# Minibinder design against Facklamia NrdI

The target is the NrdI protein from Facklamia.

Target sequence: MIYYQSVIGNTRVFVQKSGIEACELTDLNYDQIQVDQPFILVAPTYDPSTTAILNDFLKEADNWEYCRGIFGAGNRNFMDLFCYTAKNLASEFDLPLLHLFEFQGSDYDVNQLVKEHNARCQNVK

Starting minibinder: PSWEEVREIWKEAMAEVPPEERGEEVLRRSGMSEDELVRLIAERMVKEGMFSSSQEAAEAFVRNVLFQ

Predicted starting complex, target first:
């Protein structure tokens, strides 16, 4: 299972390319979800107020306990600021920071999501 | 210095010094003040849509990453 936020559509395209069962987190649903299966979170990189729903989602019903790690989407032009949203979430909840990528991701980045999902969220394909 | 020039300097600093020294190294190589560098980076983040709140919020964030 994949949970993700998408602001301008890049992260949505990335997750769609994986073919993995996914749920987009929005202002309408972030506090309505009680997770009961292992998942990976895919976080874009924006100001804290825009991505606050990710923090709140992980706190809701202790959903962080089912999180097996975080993928971060960003822009490498910003150097030390690259994927700070995912980095901060991983630090706050003590979760693995599994992979960082740019925009909608390359085929390699998508293959990493499939690999990590299969290793951490499924026992059987 | 332009954003492009600062970005290249910053990239070189990332390869040569640890994270806690990179802000100061960029200042040294660019000849900019801390306020000028922080403002330039923050302006670019706002232009790229990474900060929707304010320039001041973006500057505070950049300063914290590079100089705190």

All structures, and all verdicts on whether a mutation strengthens, weakens or preserves binding, are computed rather than measured.

## 1. R7N and W10L

Compared with the starting design, R7N with W10L is computed to be strongly negative for binding. In the parent's first helix, Arg7 hydrogen-bonds to target Asn77, while Trp10 lies against the target loop from Phe78 to Leu81 and hydrogen-bonds to Asp80. The smaller replacements probably cannot cover this loop, and the design has no reliable pose.

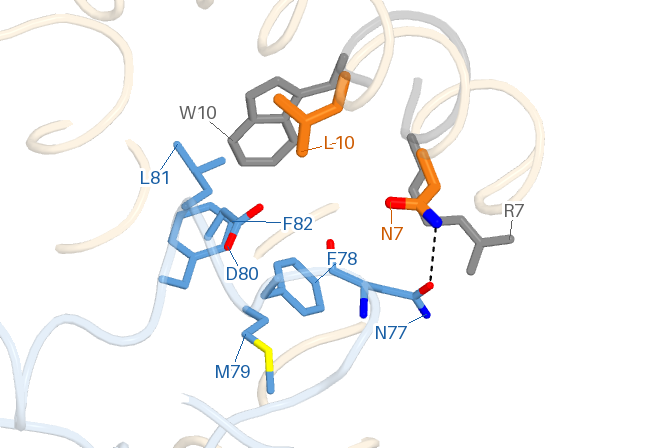
R7N and W10L beside target Asn77 to Phe82, with old side chains gray, new ones orange and target residues blue. Here and below, any dashes link polar atoms that lie close in one sampled model; a bond that most other predictions lack is treated as absent in the text.

## 2. M14H and F51Y

With M14H and F51Y, the binder is predicted to perform like the parent. His14, in helix 1, keeps methionine's contact with target Met79, and Tyr51, in a loop, holds target Asp47 but leaves Pro48. Binder Arg7 loses its hydrogen bond to target Asn77 as Glu48 gains one to target Asn75, so the changes may offset each other. The parent stays.

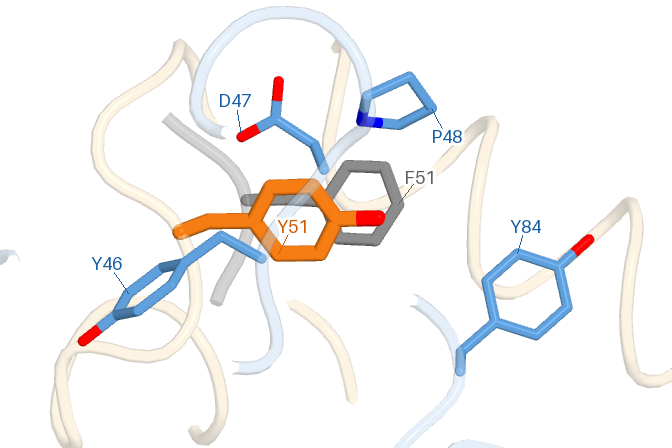
F51Y with target Tyr46, Asp47, Pro48 and Tyr84.

## 3. W10H and F51A

As a result of W10H and F51A, predicted affinity holds. His10 gives up target Phe78 and Leu81 but keeps Met79 and the Asp80 hydrogen bond, plausibly because it also has a ring NH. Ala51 only grazes target Tyr46, while binder Phe61 picks up target Tyr46 and Asp47, perhaps compensating. Neither mutation is kept.

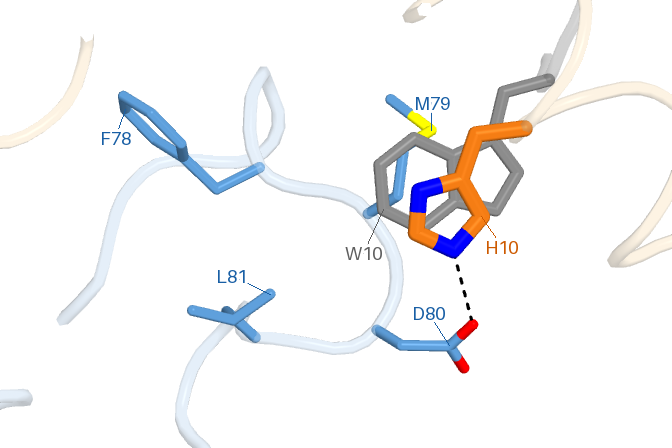
W10H with target Phe78 to Leu81.

## 4. K11L and M50F

The K11L, M50F design is expected to bind less strongly than the parent. Lys11, in helix 1, rests on target Met79, and loop residue Met50 lies against target Phe78 while making a backbone hydrogen bond with Asp47. Both replacements are hydrophobic but less flexible. No dependable pose emerges to show which fits poorly.

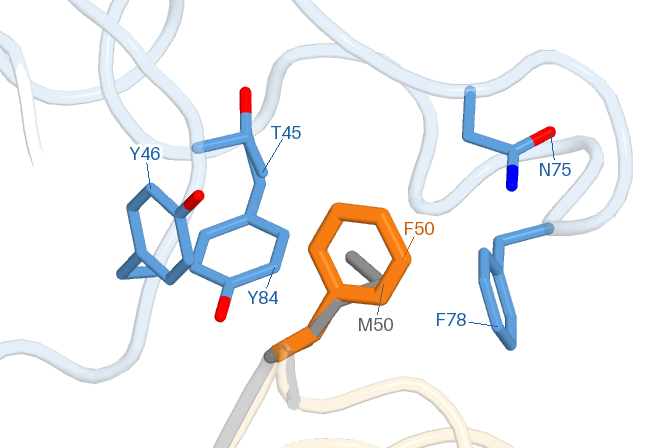
M50F with target Thr45, Tyr46, Asn75, Phe78 and Tyr84.

## 5. I9L and L40I

After I9L and L40I, the binder shows a predicted gain in affinity and becomes the parent. Neither position, in helices 1 and 3, steadily touches the target before or after. Binder Trp3 gains target Met79 and Leu66 gains Leu81, while Trp10 packs on Met79 alone, still hydrogen-bonding to Asp80. The helices may settle differently, but the contacts do not clearly explain the gain.

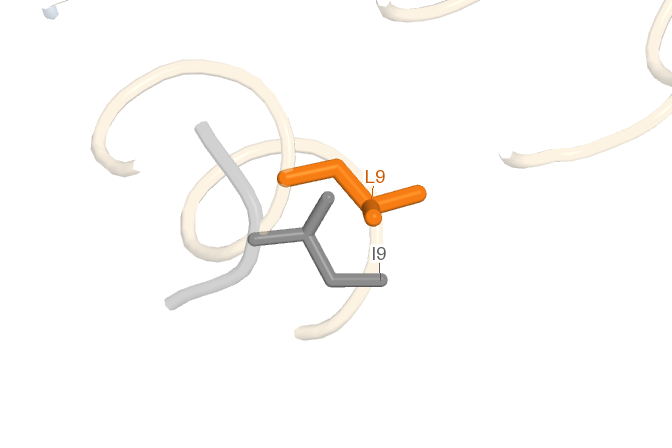
I9L, with no target residue near enough to draw.

## 6. G49R and F51I

Against the new parent, G49R with F51I is computed to be negative for binding. Binder position 49 only brushes target Tyr46 as either residue, and Ile51 keeps target Asp47 but loses Pro48. Tyr51 also lost Pro48 without a net penalty, so the cost may instead lie in replacing a flexible loop glycine.

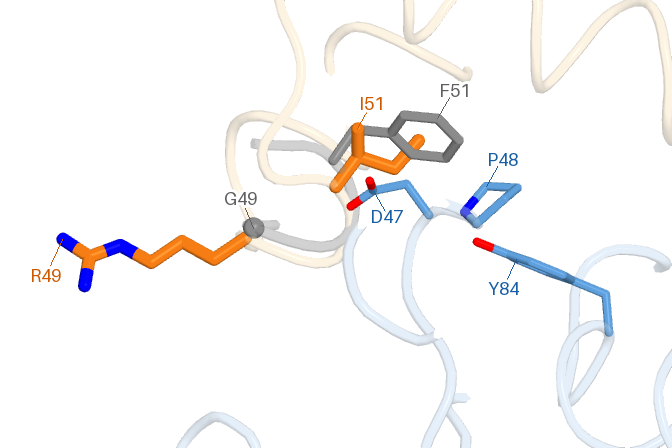
G49R and F51I with target Asp47, Pro48 and Tyr84.

## 7. R7P and F51R

With R7P and F51R, the binder is predicted to underperform the parent by far. Proline cannot reproduce Arg7's hydrogen bond to target Asn77 and tends to disrupt helices. Arg51 puts a charge where a ring lay against target Asp47 and Pro48. Either could matter, and the pose is uncertain.

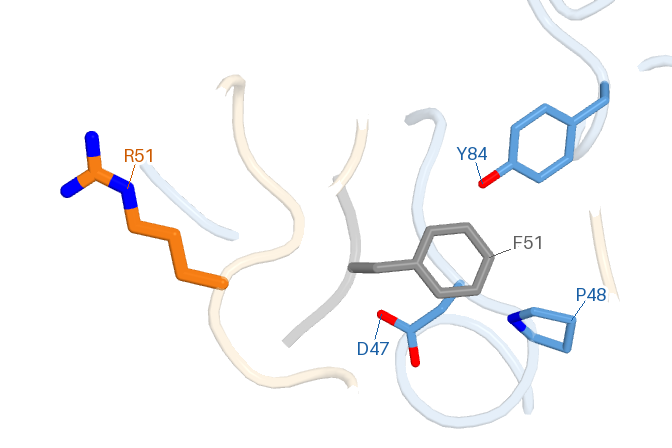
F51R, overlaid on the parent's pose, with target Asp47, Pro48 and Tyr84.

## 8. W10L and F61I

As a result of W10L and F61I, predicted affinity drops sharply. No trustworthy pose is found. Unlike tryptophan or histidine, Leu10 has no side-chain donor for target Asp80, a plausible weakness shared with design 1. In helix 4, branched Ile61 may also fit poorly where phenylalanine meets target Pro48 and Tyr84.

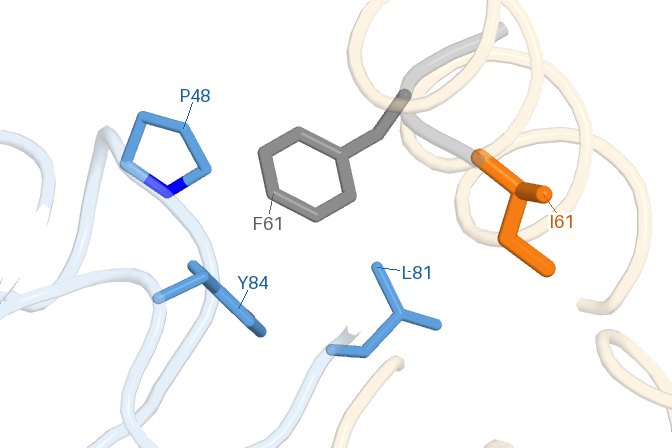
F61I, overlaid on the parent's pose, with target Pro48, Leu81 and Tyr84.

## 9. R7Y and R22N

The R7Y, R22N design is expected to bind far less strongly than the parent. Arg22, in helix 2, forms a salt bridge with target Asp80 that neutral asparagine cannot make. Tyr7 puts a rigid ring where a flexible chain runs along target Asn77 and Met79. With no reliable pose, the effects cannot be separated.

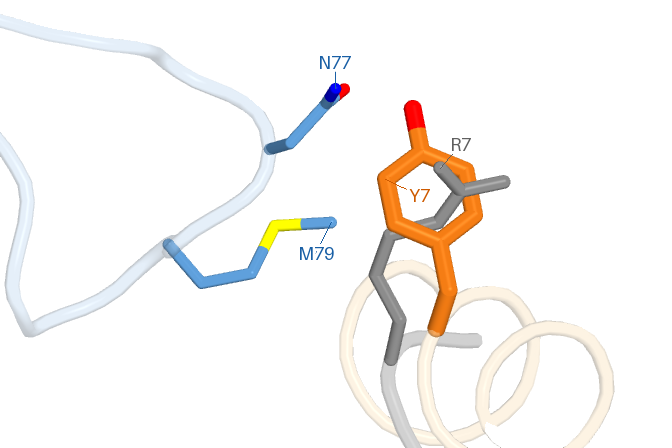
R7Y with target Asn77 and Met79.

## 10. K11Q and R22L

After K11Q and R22L, the binder shows a large predicted loss in affinity. Its placement becomes uncertain. Gln11 replaces the lysine resting on target Met79, and Leu22 again removes the charge paired with target Asp80. The repeat suggests that this salt bridge matters, though Arg22 never changes alone.

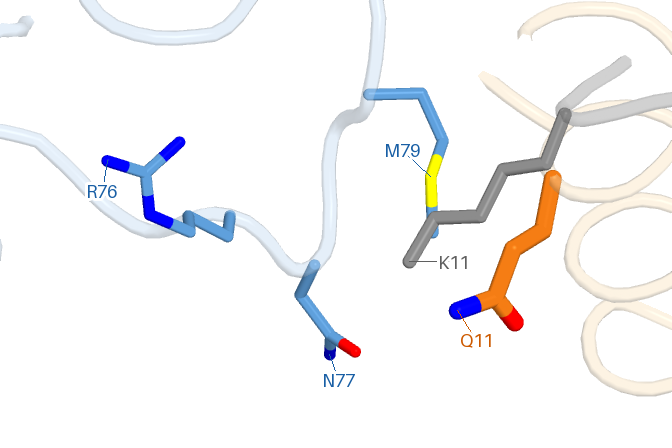
K11Q with target Arg76, Asn77 and Met79.

## 11. F61L and L66I

F61L with L66I is computed to be negative for binding relative to the parent. Leu61 preserves the contacts with target Pro48 and Tyr84. Further along helix 4, Ile66 loses leucine's hold on target Leu81, and elsewhere binder Met14 leaves target Asp80. Isoleucine branches nearer the backbone, so reduced reach at position 66 is a possible cause.

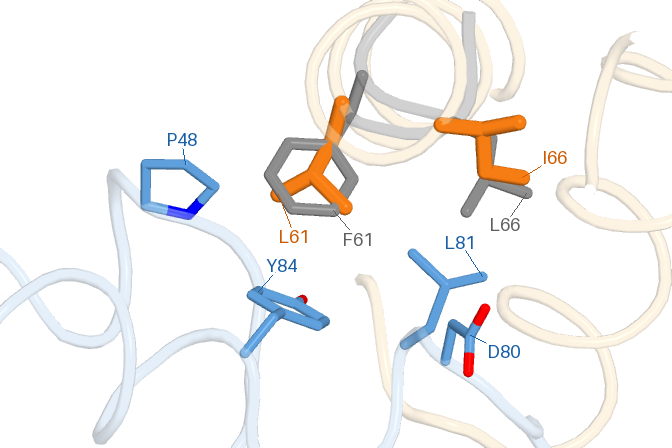
F61L and L66I with target Pro48, Asp80, Leu81 and Tyr84.

## 12. R7A and F61H

With R7A and F61H, the binder is predicted to fall far short of the parent. Alanine is probably too short to take over Arg7's contacts with target Asn77 and Met79, and His61 brings a polar ring to the largely nonpolar patch at target Pro48 and Tyr84. No dependable pose is available to check either idea.

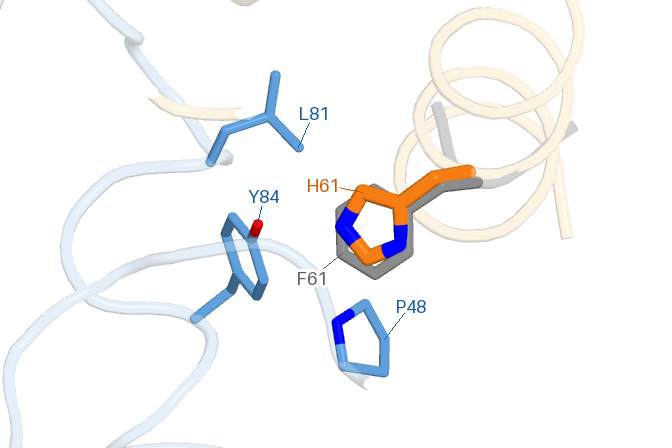
F61H with target Pro48, Leu81 and Tyr84.

## 13. R7M and L66I

As a result of R7M and L66I, predicted affinity decreases. Met7 still lies along target Asn77 and Met79, suggesting that a long, flexible chain suits this spot, but the hydrogen bond is gone. Ile66 again loses target Leu81, as does binder Met45. Either mutation could contribute.

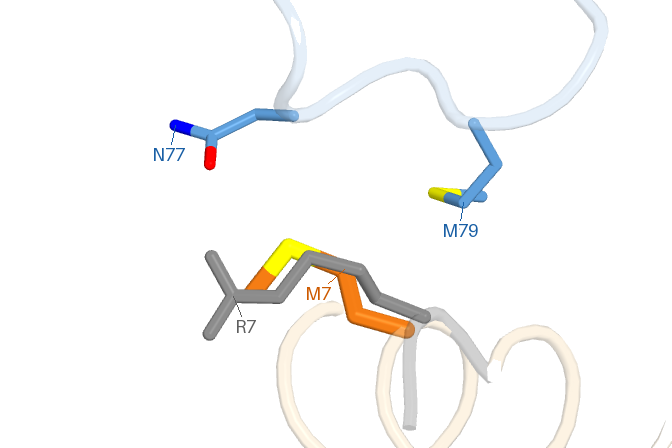
R7M with target Asn77 and Met79.

## 14. V46I and M50Y

The V46I, M50Y design is expected to bind more strongly than the parent, and replaces it. Tyr50 keeps methionine's contact with target Phe78 and its backbone hydrogen bond with Asp47, then adds packing on Tyr46 and a hydrogen bond to Asn75. A ring tipped with a hydroxyl seems well suited to this aromatic and polar pocket. Ile46, in helix 3, makes no steady target contact, but could help indirectly.

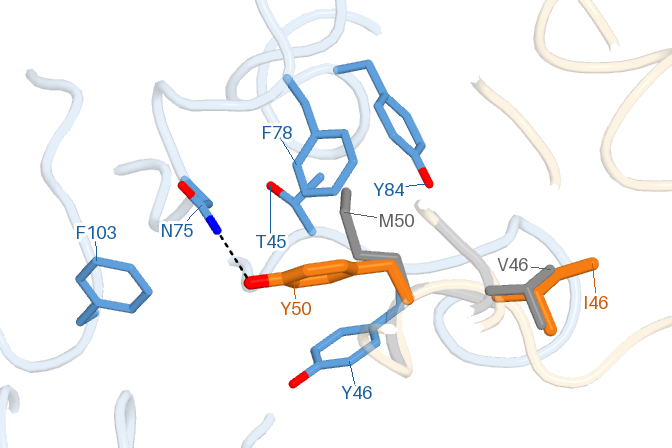
V46I and M50Y with target Thr45, Tyr46, Asn75, Phe78, Tyr84 and Phe103.

## 15. Y50F and F51E

After Y50F and F51E, the binder shows a large predicted loss in affinity relative to its new parent. Lacking the hydroxyl, Phe50 leaves target Asn75 and Phe78 and lies along Thr45 to Asp47. Glu51 shifts from target Asp47 and Pro48 to Tyr46, possibly repelled by the aspartate. Binder residues 50 and 52 both lose their backbone hydrogen bonds with target Asp47.

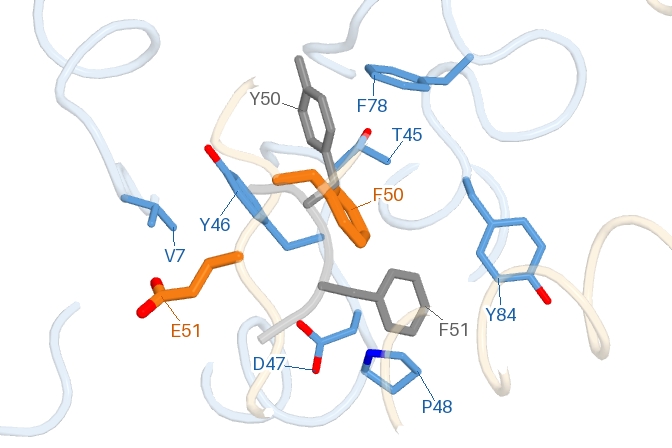
Y50F and F51E with target Val7, Thr45 to Pro48, Phe78 and Tyr84.

## 16. K11R and E48K

Compared with the parent, K11R with E48K is computed to be strongly negative for binding. The pose is unreliable. K11R preserves the charge of a residue that now only grazes target Met79, whereas E48K reverses the charge of a helix 3 residue lying against target Phe78. The reversal seems the likelier cause, but is not isolated.

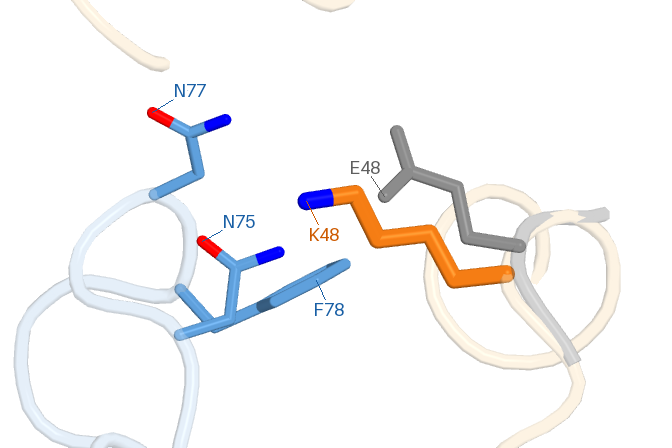
E48K, overlaid on the parent's pose, with target Asn75, Asn77 and Phe78.

## 17. W10R and Y50M

With W10R and Y50M, the binder is predicted to underperform the parent by a wide margin. No convincing pose remains. Returning to Met50 removes the ring and hydroxyl that engage target Tyr46 and Asn75. Earlier parents dock with methionine there, so Arg10 is also suspect: it could pair with target Asp80, but offers no aromatic ring to Met79.

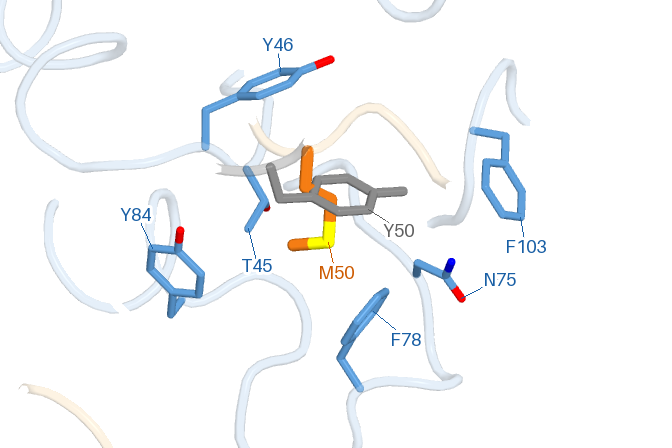
Y50M with target Thr45, Tyr46, Asn75, Phe78, Tyr84 and Phe103.

## 18. M45Q and F61L

As a result of M45Q and F61L, predicted affinity increases, and both are kept. Gln45, in helix 3, retains target Phe78 and trades Tyr84 for Leu81, while Leu61 keeps target Pro48 and Tyr84. F61L also appears in design 11, with a different partner and parent, so its own contribution is unclear. These modest contact changes do not readily explain the gain.

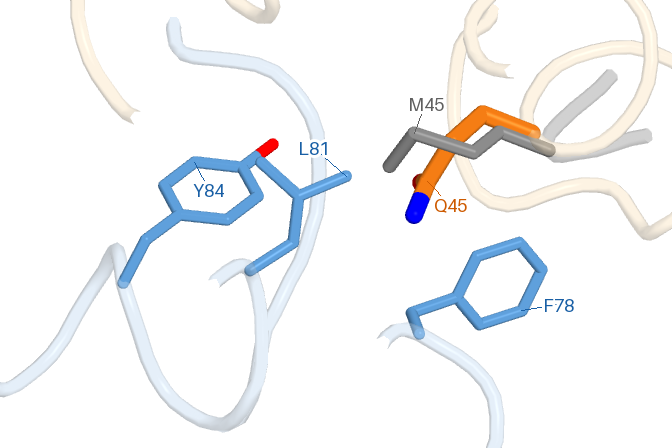
M45Q with target Phe78, Leu81 and Tyr84.

## Final design

Design 18 is the best overall, carrying I9L, L40I, M45Q, V46I, M50Y and F61L. It has a confidently modelled interface and is predicted to bind far better than the starting design.

Final sequence: PSWEEVRELWKEAMAEVPPEERGEEVLRRSGMSEDELVRIIAERQIKEGYFSSSQEAAEALVRNVLFQ

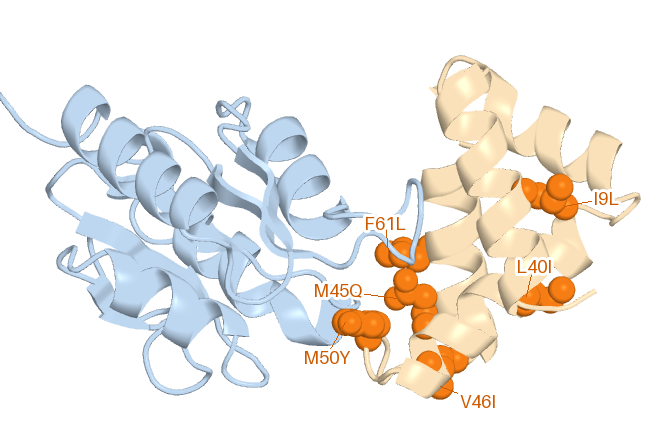
The final complex, with the target pale blue, the binder pale orange and side chains that differ from the start as orange spheres.

## What the target wants

Since mutations come in pairs, these preferences are inferences. Along the target loop from Asn77 to Leu81, the predictions favor a long, hydrogen-bonding Arg7, a ring with an NH donor at binder position 10, and Arg22 to pair with target Asp80. Binder Trp3, Met14, Arg44, Gln45 and Glu48 help cover target Phe78 and Met79.

At target Tyr46, Asp47 and Asn75, they favor Tyr50, with backbone hydrogen bonds from binder residues 50 and 52. Position 51 tolerates phenylalanine, tyrosine or alanine. Target Pro48, Leu81 and Tyr84 suit nonpolar side chains: leucine or phenylalanine at binder position 61, Val65 and Leu66.

The predictions argue against replacing the binder's Arg7, Arg22 or Gly49, removing the Tyr50 hydroxyl, charging position 51 or reversing the charge of Glu48. They also disfavor leucine or arginine at position 10, isoleucine or histidine at 61, and isoleucine at 66.